Target, a universal stress protein from Mucilaginibacter: MQKLLIPTDFDLRTLKYVPGIAEHFAPQKTTIVLVHMMKITDNVSELKMLAKRSAERKFVPPEFYDACKLLVKDIPGLASIKIEFFYGSTLASFKASITENKISAAVLLSGYNYKLLFKHSIEPTLLINRSGINVINAHYKTKLNLPVTALNNSEQQLYLK

Starting design, a 73-residue minibinder: MTPLERAFAERLRRAETPDEMVAIIEEAARVLSAISAASWRRFRRAAKPVLIAKRRQGQGGTVTISKEGVRVN

This is the structural model for those sequences.
């Protein structure tokens, strides 16, 4: 079983990569951990954010949850999707989290510009690349001359390192 | 740490709900900052690992979506 860390900004576009990632590892089953990364300072508001860990769920759009449910239902090799917030900006705290959660690899979405949803959201690439974890760079190709609104899973790419 | 700083840290350790934790943090910020920047800084440094540990133990922020349904851990 592969356990894959994938950064997200909870936009449905991050989920478009999931079918191709799961197919890449077939017939091996996968668990996906979707993570949004936040920095922490010693300031009052950041301590309060640590205390309010359960409130994080309200910031995930309902349609994002619905899309995750469909992916798990429709992809036999995808065992589960977990949604997490990671609090910390240090390399040491990130490496500890990877080990504790038994993460096999991280997937970076090539060319994707992550939205910074909160004031202290951080762009994930630097921590992931410096962590020493295996990194998979995910791509997809658009078939020639298809309208964007007609695009579906048939556009999913073969993912390469 | 002073006895007052330790008292706030112990209250935070014992807190059971996010609202209790927030209230303690706000009170500590007001009281300890009025004493000195150093007093507030020492409390902040002590509070961070407590809150991280509670987050790990609480597990209420992790959502798992599986073929059986949605579970919050």
């Amino acid at each position: 079983m592969q356990k894959l860390l994938i950064p997200t900004d909870f936009d449905l576009r991050t989920l478009k990569y999931v079918p191709g990632i799961a197919e890449h590892f077939a017939p091996q089953k996968t668990t996906i951990v979707l993570v949004h990364m936040m920095k922490i300072t010693d300031n009052v508001s950041e301590l309060k954010m640590l205390a309010k860990r359960s409130a994080e769920r309200k910031f995930v759009p309902p349609e994002f949850y619905d899309a995750c449910k469909l992916l798990v239902k429709d992809i036999p090799g995808l065992a589960s999707i977990k949604i997490e917030f990671f609090y910390g900006s240090t390399l040491a705290s990130f490496k500890a989290s990877i080990t504790e959660n038994k993460i096999s690899a991280a997937v970076l979405l090539s060319g994707y510009n992550y939205k910074l949803l909160f004031k202290h959201s951080i762009e994930p690439t630097l921590l992931i690349n410096r962590s020493g974890i295996n990194v998979i760079n995910a791509h997809y190709k658009t078939k020639l001359n298809l309208p964007v609104t007609a695009l579906n899973n048939s556009e999913q790419q073969l993912y390469l390192k | 740490m002073t006895p007052l700083e330790r008292a706030f840290a112990e209250r935070l350790r014992r807190a059971e709900t996010p609202d209790e934790m927030v209230a303690i943090i706000e009170e500590a910020a007001r009281v300890l900052s009025a004493i000195s920047a150093a007093s507030w800084r020492r409390f902040r440094r002590a509070a961070k690992p407590v809150l991280i540990a509670k987050r790990r133990q609480g597990q209420g922020g992790t959502v798992t979506i599986s073929k059986e349904g949605v579970r919050v851990n």

The site has two parts. Helices 2 and 3 of the binder lie against a loop and helix of the target, running from about I40 to R57. Beside them, the binder's first strand pairs with the target strand carrying I81 and I83, and its side chains reach the target helix bearing Y65, C68 and K69.

All structures and binding outcomes here are computed predictions, with no experimental measurement behind them. Each design is made from the best so far, called the working design, and compared with it.

## Design 1: position 63

The variant with V to D at position 63 is predicted to keep the binding strength of the working design. Valine rests against the target's R57 and Y65 and makes a backbone hydrogen bond with its I83. Aspartate gives these up for a salt bridge to R57, while the binder's I65 picks up the target's Y65 and V72. The gains may offset the losses, and the starting design stays.

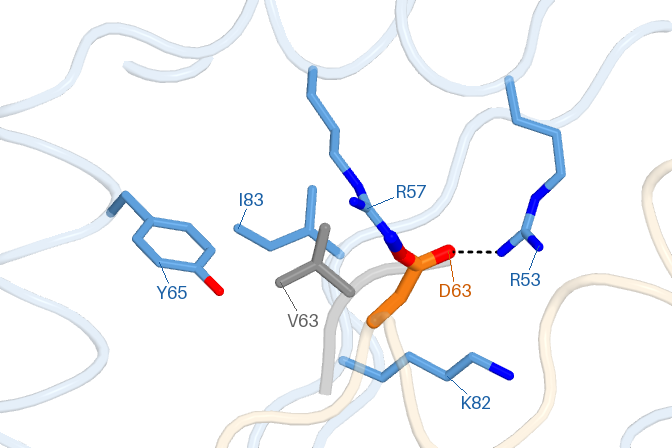
V to D at position 63 near the target's R57, Y65 and I83, with the old side chain gray, the new one orange and target residues blue. These views use one predicted model apiece and draw its polar contacts as dashes; a bond that most other predictions lack is treated as absent in the text.

## Design 2: positions 44, 51 and 58

Here the replacements are R to E at position 44, L to Q at 51 and G to N at 58. Predicted binding is diminished. Arginine had hydrogen-bonded to the backbone of the target's D42, and leucine had nestled among its L47, L50 and A51. None of the new residues holds a lasting contact, and the binder shifts. An acid near D42 and a polar group on a hydrophobic patch are both plausible causes.

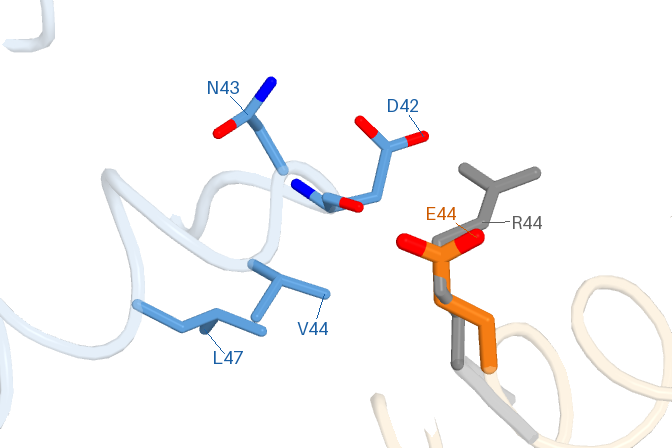
R to E at position 44, with the target's D42, V44 and L47.

## Design 3: positions 55 and 56

Changing R to Y at position 55 and R to W at 56 brings a predicted loss in complex formation. The arginines formed salt bridges with the target's E56 and E100, respectively. Tyrosine still lies against the target's R53 and Y87, and tryptophan finds its E84, F86, S97 and N101. This new packing apparently cannot make up for the lost charge pairs.

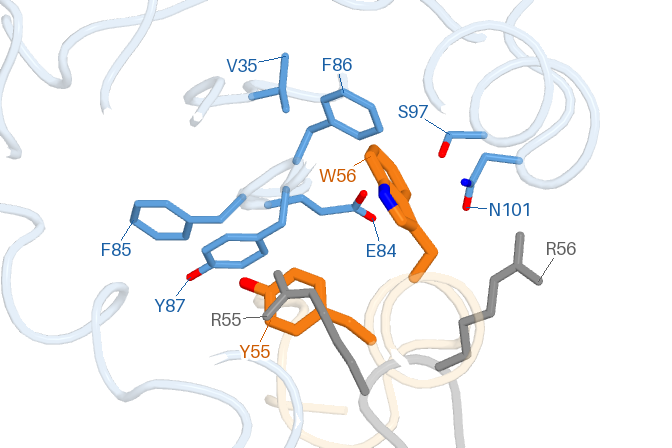
R to Y at position 55 and R to W at 56, with the target's F85, F86, Y87 and S97.

## Design 4: positions 51 and 56

The modeled complex suggests that L to P at position 51, with R to V at 56, loosens binding. Contact with the target's L47, L50 and A51 disappears at the first position, the salt bridge to its E100 disappears at the second, and the binder moves. Proline lacks a backbone NH and may also distort helix 3.

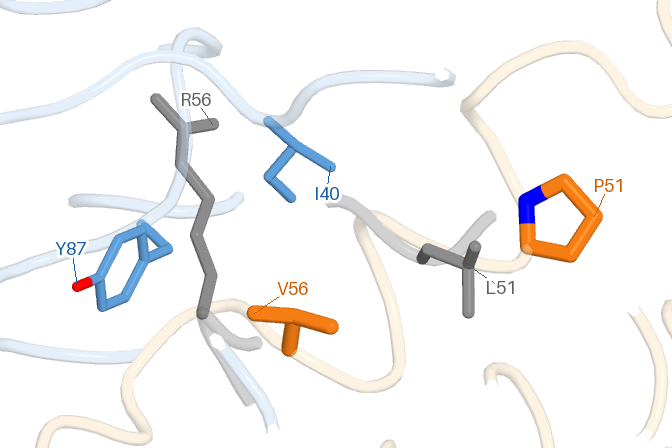
L to P at position 51 and R to V at 56 near the target's I40 and Y87, with the old binder overlaid on the new pose.

## Design 5: positions 63, 67 and 68

With V to I at position 63, K to P at 67 and E to D at 68, predicted binding is preserved. Isoleucine reproduces valine's contacts. Lysine had hydrogen-bonded to the backbone of the target's V72, I75 and L78, whereas proline only leans on V72, so those bonds seem dispensable. Position 68 has no steady contact either way. The working design is unchanged.

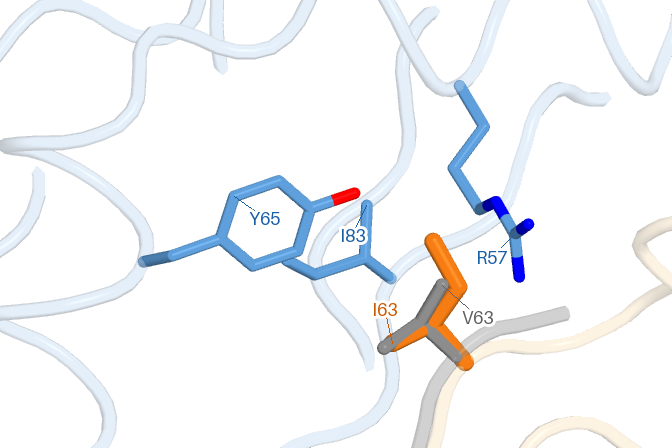
V to I at position 63, with the target's R57, Y65 and I83.

## Design 6: positions 26 and 29

After E to Q at position 26 and A to V at 29, the complex is expected to hold about as before. Glutamine stays against the target's K48 but loses the salt bridge, while valine settles onto the target's V44, which alanine only grazed. The effects may cancel, or both may be small. Neither replacement is kept.

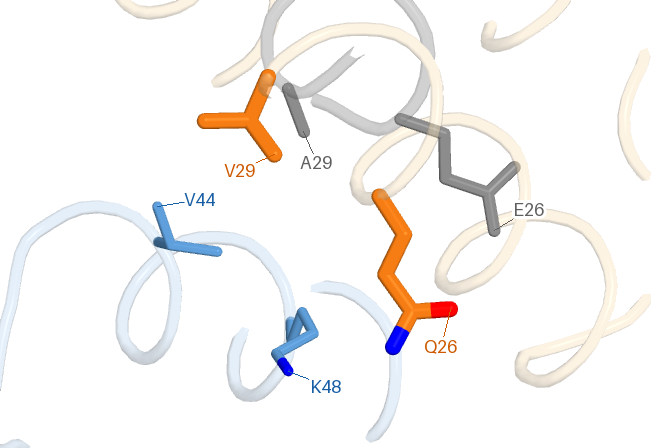
E to Q at position 26 and A to V at 29, with the target's V44 and K48.

## Design 7: positions 35, 43 and 52

The variant with I to V at position 35, F to W at 43 and I to L at 52 gains predicted strength over the working design. Positions 35 and 43 make no steady target contact before or after. Leucine 52 reaches the target's L50, which isoleucine did not. Wider hydrophobic coverage could explain the gain, but changes within the binder's fold could too. All three replacements carry forward.

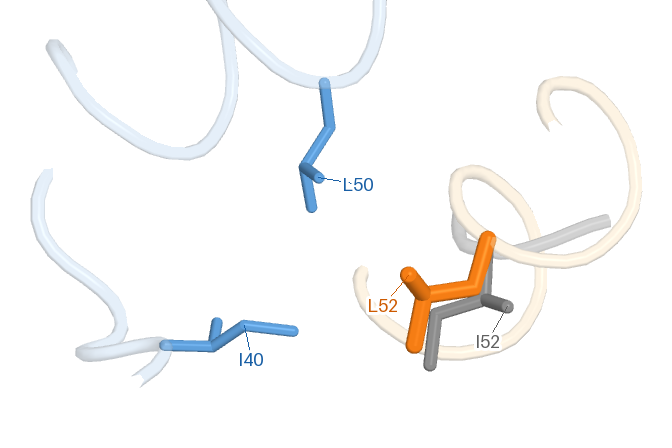
I to L at position 52, with the target's I40 and L50.

## Design 8: positions 49 and 53

Next come P to Q at position 49 and A to R at 53. Predicted binding is greatly enhanced, although neither position engages the target before or after. Elsewhere, the binder's G60 backbone gains a hydrogen bond to the target's R53, and the binder's T62 meets the target's K82. Removing a proline may let helix 3 position the following loop and strand better, though the two replacements are never tested separately. Both join the working design.

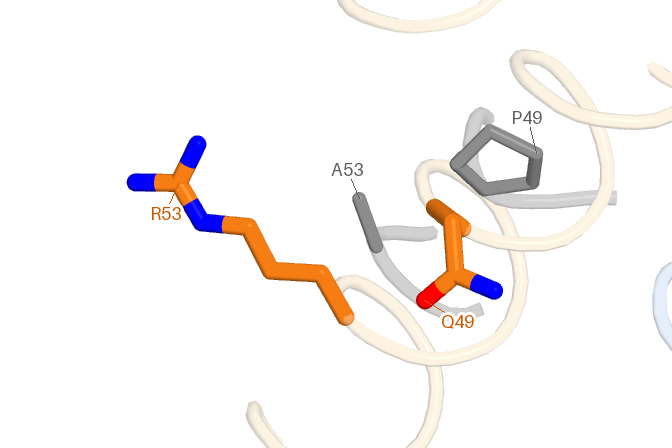
P to Q at position 49 and A to R at 53, with no target residue near enough to draw.

## Design 9: position 68

On its own, E to D at position 68 makes no appreciable difference to predicted binding. This loop residue stays clear of the target and keeps its charge, so little change makes sense. Glutamate remains.

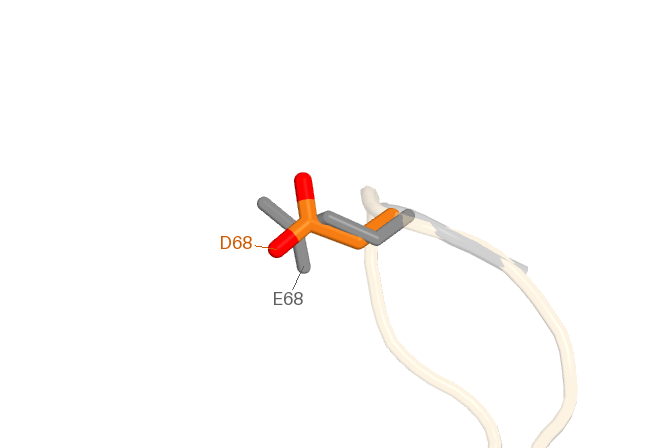
E to D at position 68, with no target residue close enough to show.

## Design 10: positions 19, 25 and 55

Modeling suggests that D to E at position 19, I to K at 25 and R to Q at 55 together loosen binding sharply. Position 19 loses a salt bridge to the target's K52. Lysine 25 puts a charge beside the target's hydrophobic L47 and trades contact with its K48 for D42. Glutamine 55 relieves a close approach to the target's positive R53, but forfeits salt bridges to its E56 and E84. Any of these losses could contribute.

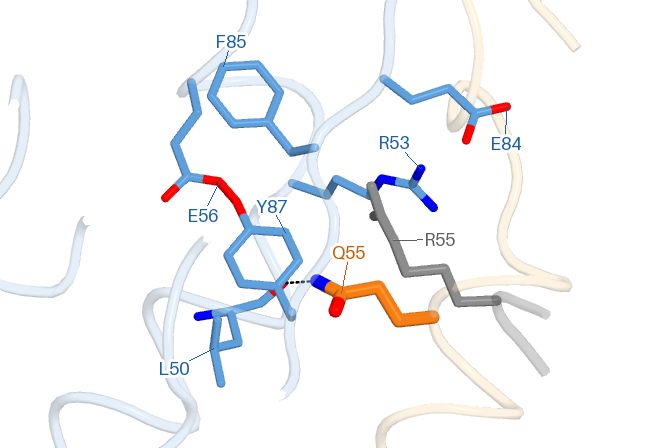
R to Q at position 55, with the target's R53, E56, E84 and Y87.

## Design 11: position 40

With W to H at position 40, predicted binding is enhanced. Tryptophan lay against the target's V44, and the smaller histidine hardly reaches it. The gain belongs to this replacement alone, but the contacts do not explain it. Histidine enters the working design.

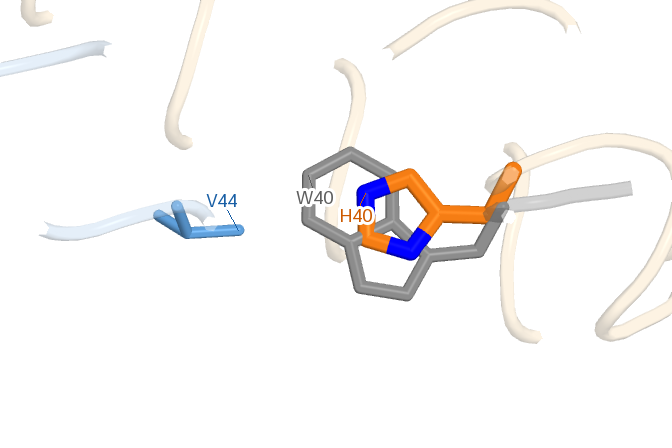
W to H at position 40, with the target's V44.

## Design 12: positions 56, 64 and 65

Owing to R to Y at position 56, T to Q at 64 and I to T at 65, the modeled complex weakens greatly. Tyrosine touches the target's F86 and E100 and bonds to its Y87 backbone, but the E100 salt bridge is gone. Glutamine 64 loses threonine's hydrogen bond to the target's K82. Threonine 65 keeps the strand pairing, yet brings a hydroxyl to where isoleucine packed against the target's C68 and K69. The blame cannot be divided among them.

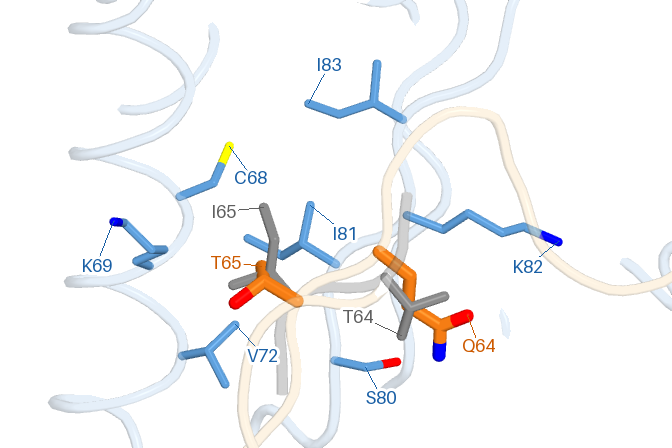
I to T at position 65 and T to Q at 64, with the target's C68, K69, I81 and K82.

## Design 13: positions 25 and 44

The variant with I to V at position 25 and R to Y at 44 loses much of the working design's predicted strength. The shorter valine keeps the target's L47 but no longer reaches its K48. Tyrosine exchanges arginine's salt bridge and hydrogen bond with the target's D42 for contacts with N43 and E46. The binder's own K48 also lets go of the target's I40, D42 and L47, suggesting a wider loss of grip on this loop.

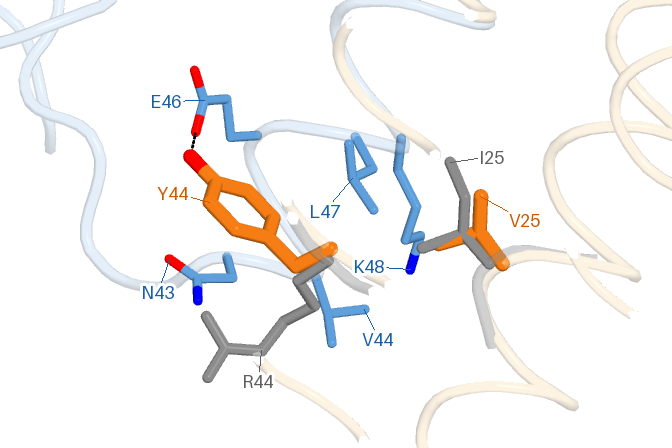
R to Y at position 44 and I to V at 25 near the target's N43, E46, L47 and K48, with the old binder overlaid on the new pose.

## Design 14: positions 21 and 25

This design carries M to I at position 21 and I to Y at 25. Predicted binding is greatly diminished. Isoleucine 21 only brushes the target's A51, where methionine packed, and tyrosine retains the target's L47 without its K48. New salt bridges form elsewhere, but the binder's E26 loses its pairing with the target's K48, and the binder's R44 leaves the target's L47. The altered shapes probably seat helix 2 less well.

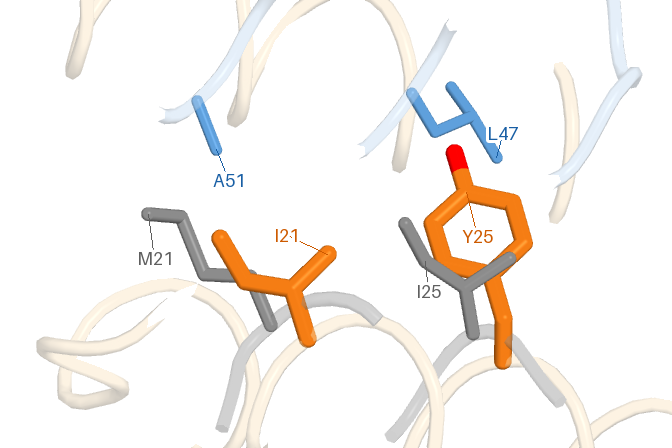
I to Y at position 25 and M to I at 21 near the target's L47 and A51, with the old binder overlaid on the new pose.

## Design 15: positions 19, 63 and 65

Combining D to Q at position 19, V to Q at 63 and I to E at 65 brings a large predicted loss in complex formation. The binder adopts a different pose, with position 19 moving from the fringe of the target's K52 onto its A51. The strand slips register: position 63 pairs with the target's F85 instead of I83, and position 65 with I83 instead of I81. Since position 63 tolerated aspartate, the charge at 65 is the likelier cause, though it is not isolated.

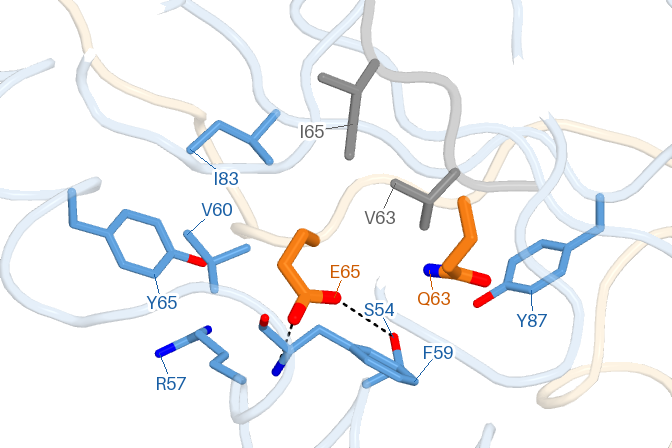
I to E at position 65 and V to Q at 63 near the target's S54, I83 and Y87, with the old binder overlaid on the new pose.

## Design 16: positions 16, 59 and 61

The model suggests that E to D at position 16, Q to L at 59 and G to H at 61 leave binding much the same. Position 16 remains away from the target, and 59 still just skims its R53. Histidine swaps glycine's backbone hydrogen bond to that arginine for contacts with the target's K82 and E84, which the binder's T62 abandons for E56 and I83. This looks like an even trade, and it is not carried forward.

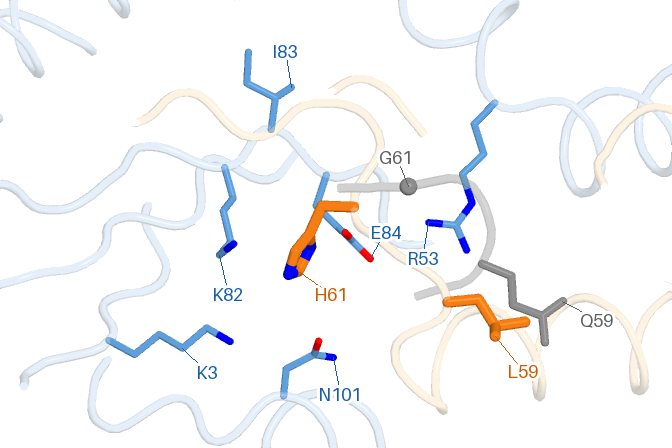
G to H at position 61 and Q to L at 59 near the target's R53, K82 and E84, with the old binder overlaid on the new pose.

## Design 17: positions 65 and 67

With I to V at position 65 and K to R at 67, predicted binding is preserved. Valine keeps isoleucine's contacts with the target's C68, K69 and I81. Arginine retains lysine's hydrogen bonds to the target backbone and adds another at P76, without evident benefit. The working design stands.

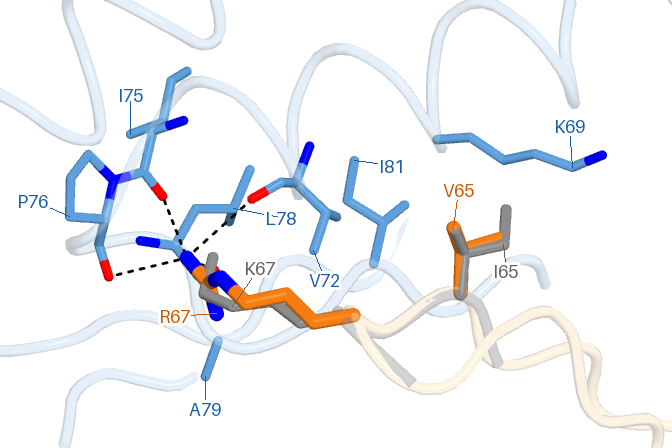
I to V at position 65 and K to R at 67, with the target's K69, V72, P76 and I81.

## The final design

The best overall is design 11, predicted to bind far better than the start, with a confidently modeled interface. It carries I to V at position 35, W to H at 40, F to W at 43, P to Q at 49, I to L at 52 and A to R at 53.

Final sequence: MTPLERAFAERLRRAETPDEMVAIIEEAARVLSAVSAASHRRWRRAAKQVLLRKRRQGQGGTVTISKEGVRVN

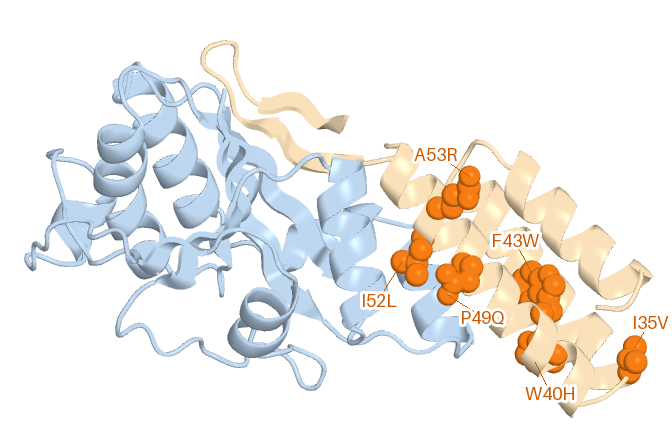
The whole final complex, with the target pale blue, the binder pale orange and side chains that differ from the start as orange spheres.

## What this target wants

The predictions favor a hydrophobic core flanked by charge pairs. The binder's M21, I25, L51 and L52 cover the target's L47, L50 and A51, while arginines at binder positions 44, 55 and 56 pair with the target's D42, E56 and E100. Every design replacing I25, L51 or one of those arginines fares worse, though always with other replacements present.

Along the binder's strand, the predictions favor pairing with the target's I81 and I83, with isoleucine or valine at position 65. Positions 63, 67 and 68 are more forgiving. Away from direct contact, they favor glutamine 49 and arginine 53 as a pair, and at the interface edge, histidine over tryptophan at 40.

The models argue against polar residues at binder positions 51 and 65, proline in helix 3, a different size or charge at 25, and trading the interface arginines for aromatic rings, even when those rings find new contacts.